# Fitting a nanobody to holo-[acyl-carrier-protein] synthase

How do you grip a surface where greasy side chains lie among amides and positive charges? This site on an enterobacterial holo-[acyl-carrier-protein] synthase, built from helices and loops, asks a binder to cover the hydrophobic spots while finding a partner for each polar group it takes away from water.

Target: MKIIGIGIDIVEIKRIKKIFYKFKNRFAHKILSINEWNYYIKNNNKHNIYYLAKRFAIKESAVKALHTGFTNGIFFNQFELYSNKNGKPKLKFFNQALNIVNKMQYKNIHISLSDEKKYVCAIVIIEG

Starting nanobody: EVQLVESGGGLVQAGGSLRLSCVASGITIKNNQLAWYRQPPGNERDWVATIEGGRTAYADSVKGRFTVSRDNAKNTLYLQMNSLEPEDTATYYCWDNRKDIWGQGTLVTVSS

Predicted structure:
Amino acid sequence: MKIIGIGIDIVEIKRIKKIFYKFKNRFAHKILSINEWNYYIKNNNKHNIYYLAKRFAIKESAVKALHTGFTNGIFFNQFELYSNKNGKPKLKFFNQALNIVNKMQYKNIHISLSDEKKYVCAIVIIEG
Amino acid sequence: EVQLVESGGGLVQAGGSLRLSCVASGITIKNNQLAWYRQPPGNERDWVATIEGGRTAYADSVKGRFTVSRDNAKNTLYLQMNSLEPEDTATYYCWDNRKDIWGQGTLVTVSS
């Protein structure tokens, strides 16, 4: 067993608030997958900055673990944070992000998130 | 230069149908998340529908009546609007997620 990718990111909630203030729902639509967007917009159009901050942080961590960043056709909306039936957080990949992660021939992807009042921390570990 | 150009708007009676088109130039739409928004007179832009790959999502107010689709060969996004209601009166805009750009809009007026 070996680790073939690691990504970590720390996001200040205040930073997400500032971006959201300037761009409102367009920011959310930009960074969310279609399923995340559907959930986000239907929850009374009021916005949970933590929801956005968590998704921003985990997707930054993911592209670091992939060794790509948001380059070569990889965008935020190609990643989706969800919980499986046991409540465990999981990450789905779509389009170019899916192509890249499949080429790595990974065996498992592990993620974790933690948040406090001011910060969100996210980690993605790709096991090969 | 990247541009989105909407067309197909017009005056239609309640219960009628229209098909809007959004032709993209300077980008290839097949790899993008694309959306329709609308701006009713005197109001802000409201999300209508989104398409990405084979997945679609719709605002509750249009679900079942509107269908978003695309033709990658023509680099064109479509919005099929059926069972139109006066409340659907708005300027309709297409939006490209990757470039964060809008078209100029096409006006749809639904009369009672």

Structures and outcomes alike are computed rather than measured, with each verdict on binding drawn from a modelled interface. Residues are numbered sequentially along each chain, without an antibody scheme. Each round is compared with the reference, the best design so far.

## CDR2 and its edge

Problem: What does Y58T, at the end of the binder's CDR2, do?

Solution: Predicted binding is weaker, so tyrosine stays. Both residues hydrogen-bond to target K42 through their backbone, which leaves the loss unexplained by the contacts.

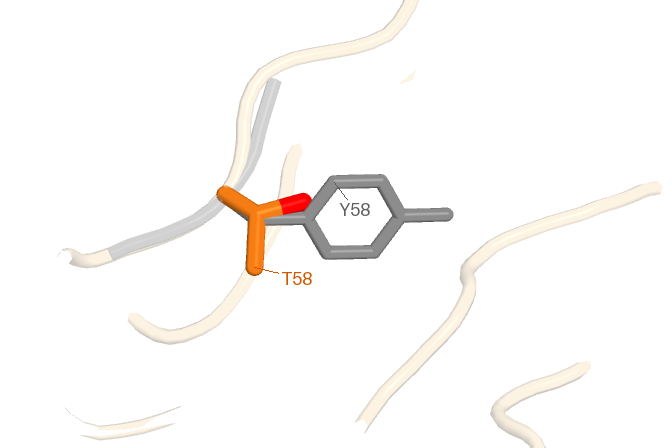
Y58T, with the old side chain gray and the new one orange; target residues, blue in close-ups, are too distant to appear here. Throughout, dashed lines are the polar contacts of just the one model drawn; the text follows the consensus of the predictions, so the two can differ.

Problem: Can an aromatic ring replace a charge in CDR2, with R55Y?

Solution: Predicted binding is far weaker, and the mutation is dropped. Arginine lies against target I34 and F94 and forms a salt bridge with target E80. Neutral tyrosine cannot form that bridge, but the variant has no reliable pose, so the cause remains uncertain.

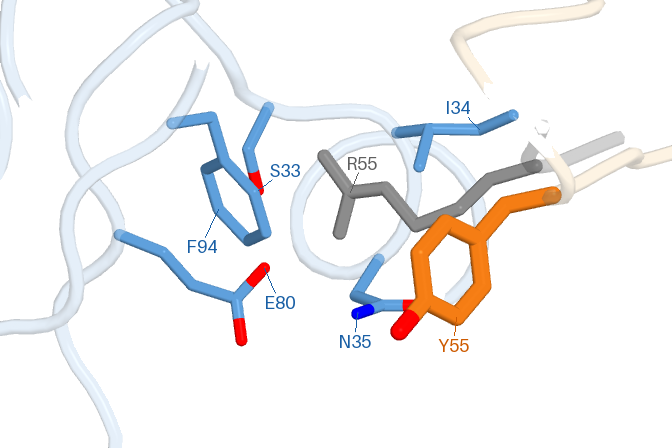
R55Y beside target I34, E80 and F94.

Problem: What follows from E52N, which turns a CDR2 acid into a shorter amide?

Solution: Predicted binding is stronger, and this becomes the reference. Glutamate hydrogen-bonds to target N95, while asparagine reaches both that residue and target N77. An amide both donates and accepts hydrogen bonds, which may suit these neighbours. Binder Q33 also shifts its bond from the side chain of target H29 to its backbone.

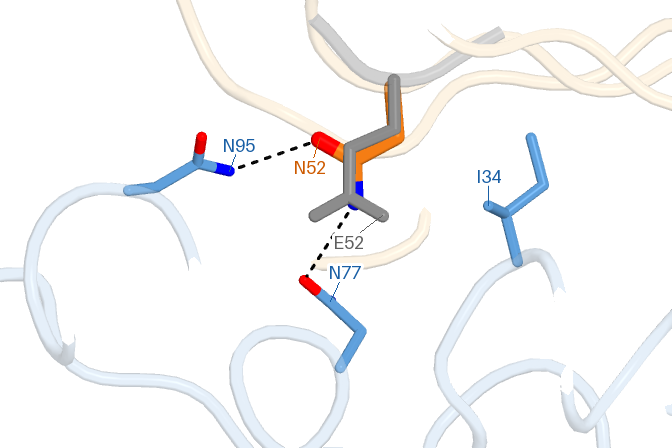
E52N near target I34, N77 and N95.

Problem: How do two conservative CDR2 mutations, T50S and R55K, fare together?

Solution: They make predicted binding far weaker, and the pair is discarded. Serine keeps threonine's hydrogen bond to target H29 but loses its packing against target H29 and I34. Lysine still touches target I34 but gives up target F94. Either loss could matter.

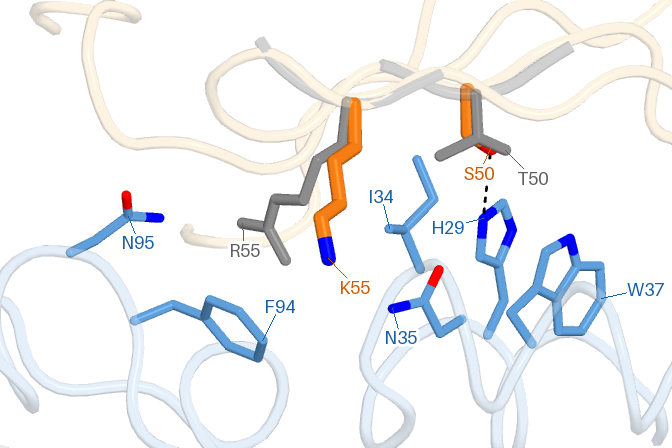
T50S and R55K among target H29, I34, N35 and F94.

Problem: What about T50S alone?

Solution: Predicted binding is weaker, so threonine stays. Serine retains the bond to target H29 and here touches target I34, but no longer packs against the histidine. Binder Q33 also loses a bond to the backbone of target L32. Threonine's methyl probably fills useful space, and the steeper fall in the previous round suggests that R55K adds a cost alongside serine.

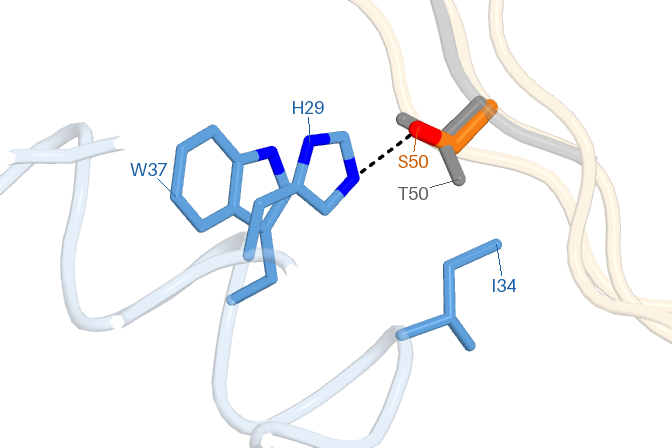
T50S beside target H29, I34 and W37.

Problem: What happens when A57V enlarges a small CDR2 side chain?

Solution: Stronger predicted binding makes this the new reference. Both residues rest against target I34 and N38. With the partners unchanged, valine's two extra carbons plausibly cover the same patch more fully.

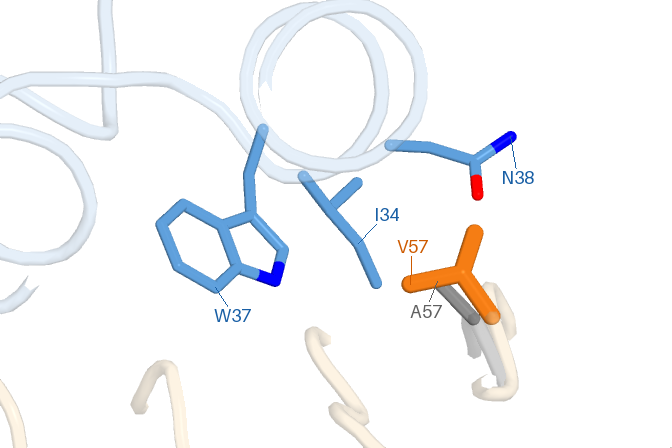
A57V next to target I34, W37 and N38.

## The loops around target I34 and N77

Problem: Moving to CDR1, how does Q33H fare?

Solution: Predicted binding is far weaker, and glutamine remains. It hydrogen-bonds to the target backbone at L32 and I34. Histidine keeps the contact with target N77 but trades those bonds for one to target H29. Its rigid ring seems unable to reach the backbone as the flexible amide does.

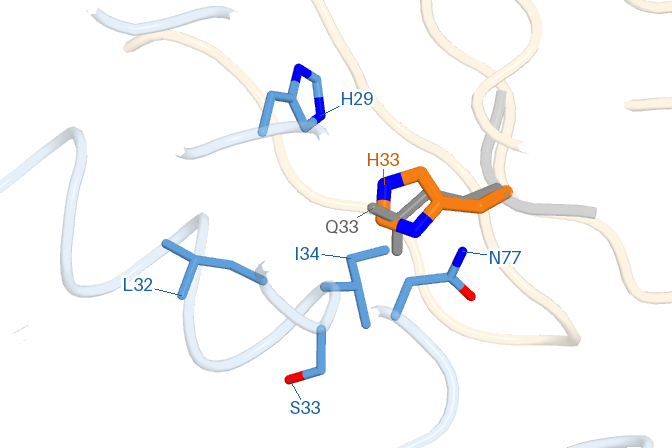
Q33H with target H29, L32, I34 and N77.

Problem: Suppose R55K in CDR2 comes with R98N in CDR3. What then?

Solution: Predicted binding is stronger, and both mutations enter the reference. Lysine keeps touching target I34 and exchanges contact with target F94 for a hydrogen bond to target N35. Asparagine stays against target F75, losing arginine's backbone bond to target K30 but gaining a bond to target N77. Removing a positive charge near a lysine may help, although no round tests R98N alone.

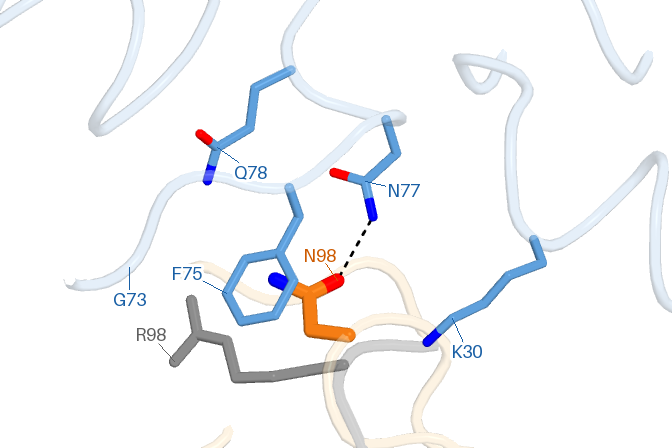
R98N near target K30, F75, N77 and Q78.

Problem: What if N52E and K55R restore two starting residues in CDR2?

Solution: The result is weaker predicted binding, so the reference holds. Arginine regains target F94 and the salt bridge to target E80, while glutamate keeps asparagine's partners. However, binder Q33 loses its bonds to the backbone of target L32 and I34, which may outweigh the recovered salt bridge.

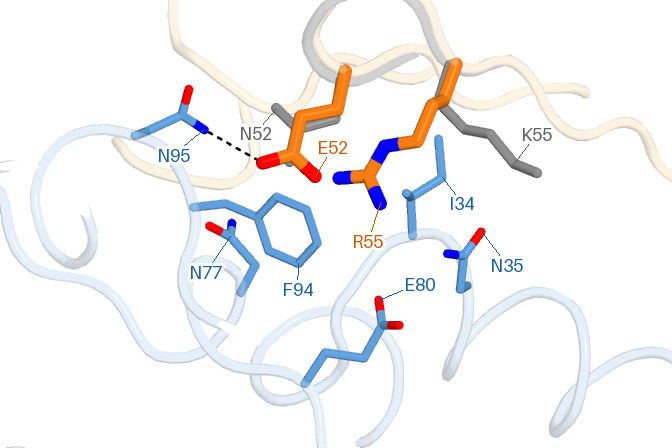
N52E and K55R among target I34, E80, F94 and N95.

Problem: How does the binder take N31Y in CDR1 together with N52V in CDR2?

Solution: Predicted binding is weaker, and neither is kept. Both asparagines hydrogen-bond to target N95, binder N31 through its backbone. Tyrosine only grazes that residue, and valine retains just the packing against target I34. Binder Q33 again loses its hold on the target backbone. The polar network appears to suffer, though the blame cannot be divided.

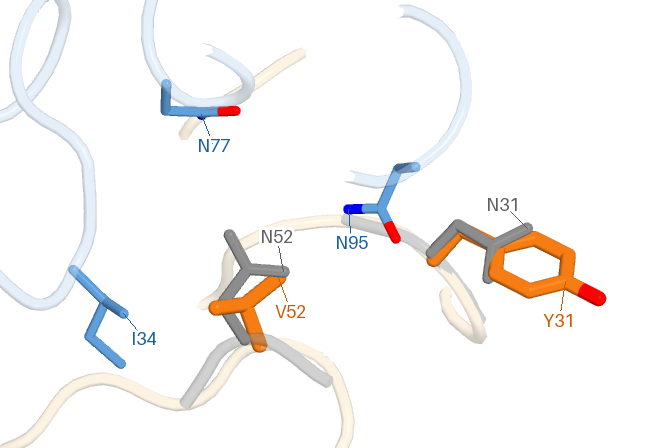
N31Y and N52V near target I34, N77 and N95.

Problem: What comes of enlarging CDR2 with T50W while trimming CDR3 with N97A?

Solution: Far weaker predicted binding rules out the pair. In the reference, binder T50 sits against target H29, and binder N97 hydrogen-bonds to target H29, K30 and N77. The variant cannot be placed with confidence, so crowding by tryptophan and loss of the amide are only possible causes.

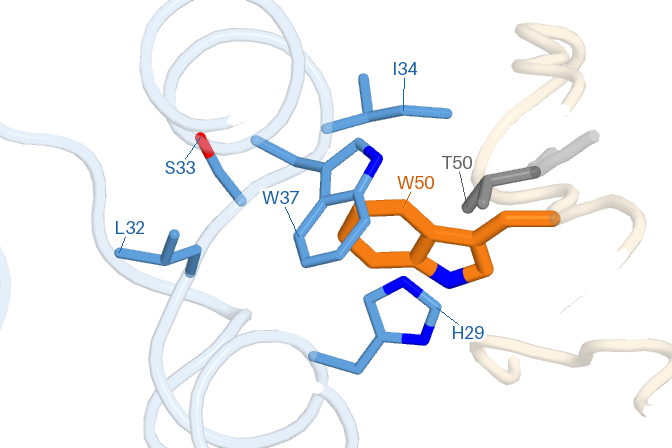
T50W beside target H29, L32, I34 and W37.

## CDR3 and the rim of the interface

Problem: Does shortening a CDR2 side chain with K55S matter?

Solution: Predicted binding is about the same, and the reference keeps lysine. Serine still touches target I34 but lacks the hydrogen bond to target N35, suggesting that neither this bond nor the charge contributes much.

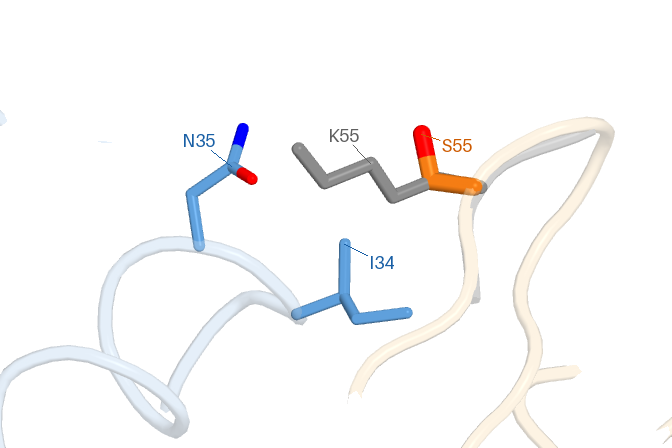
K55S next to target I34 and N35.

Problem: What does an acid do in CDR3, with N97E?

Solution: It makes predicted binding far weaker and is dropped. Asparagine bonds to the backbone of target H29, to target N77 and, through its own backbone, to target K30. Glutamate engages only the histidine. It is longer and its charged side chain cannot donate a hydrogen bond, which probably breaks the arrangement.

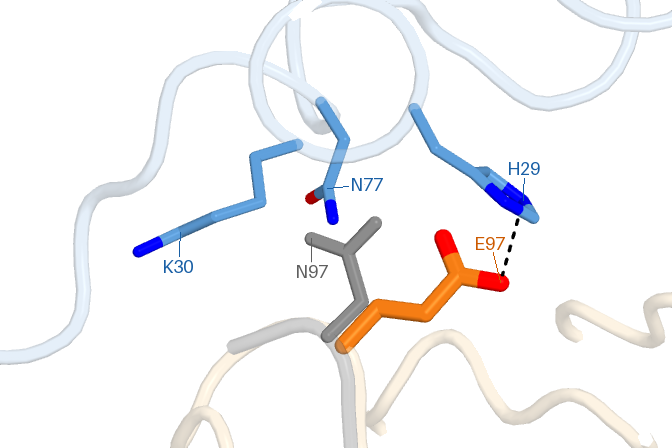
N97E with target H29, K30 and N77.

Problem: Back at the end of CDR2, how does Y58R compare?

Solution: Predicted binding is essentially unchanged, so tyrosine remains. The backbone bond to target K42 persists, and binder K63 no longer sits near that like charge. Since threonine also keeps the bond, it cannot explain why the two replacements differ.

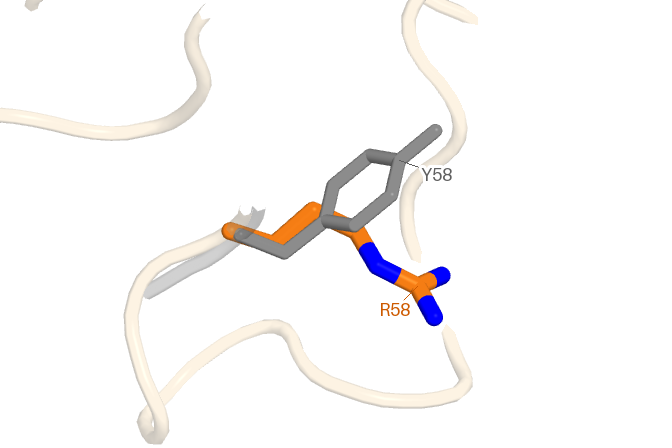
Y58R, with no target residue near enough to draw.

Problem: How do two aromatic mutations in CDR3, N97Y and N98W, fare?

Solution: Predicted binding is far weaker, and both asparagines stay. Each bonds to target N77 in the reference. Large rings may not fit this polar spot, but there is no trustworthy pose to confirm it.

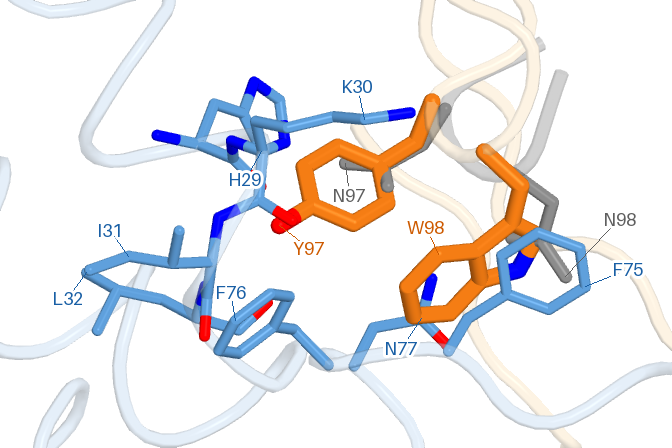
N97Y and N98W laid onto the reference pose, near target H29, K30, F75 and N77.

Problem: What does N31D, an acid of similar shape in CDR1, change?

Solution: Predicted binding holds roughly level, and the reference stands. The hydrogen bond to target N95 comes from the binder's backbone, so aspartate can supply it too.

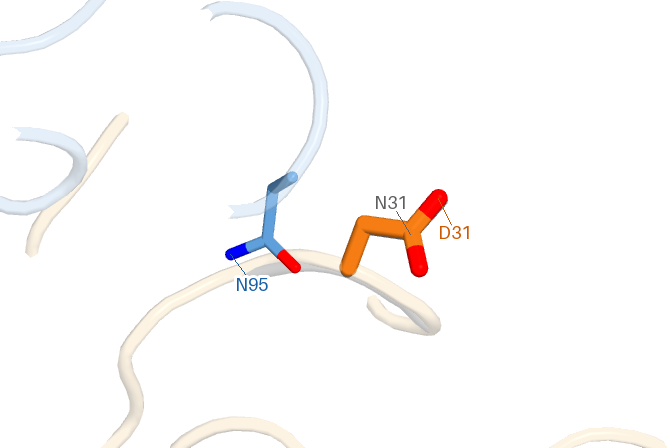
N31D beside target N95.

## The whole interface

The best design carries E52N, R55K, A57V and R98N. Its interface is modelled with confidence, and its predicted binding is far stronger than that of the starting nanobody.

Final nanobody: EVQLVESGGGLVQAGGSLRLSCVASGITIKNNQLAWYRQPPGNERDWVATINGGKTVYADSVKGRFTVSRDNAKNTLYLQMNSLEPEDTATYYCWDNNKDIWGQGTLVTVSS

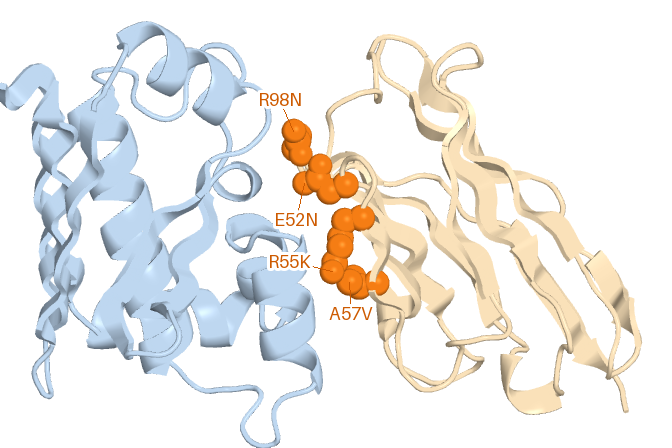
The final complex, with the target pale blue, the binder pale orange and the mutated side chains as orange spheres.

What, then, does this target want? The predictions favor amides at the binder's polar contacts: Q33 for the backbone of target L32 and I34, N52 for target N95, and N97 and N98 around target N77, though N98 is supported only as part of a pair. They also favor compact, branched side chains around target I34, with threonine at binder position 50 and valine at 57.

Several binder residues contribute contacts but go untested: Y37 and W95 on target H29, W47 on target W37 and I41, and D60 paired with target K42. The binder's rim allows selected changes, namely aspartate at 31, serine at 55 and arginine at 58.

The predictions argue against histidine at binder position 33, serine at 50, tyrosine at 55, threonine at 58 and glutamate at 97, and against paired aromatics at 97 and 98. More broadly, they favor leaving binder Q33's bonds to the target backbone intact, even when a salt bridge is available in exchange.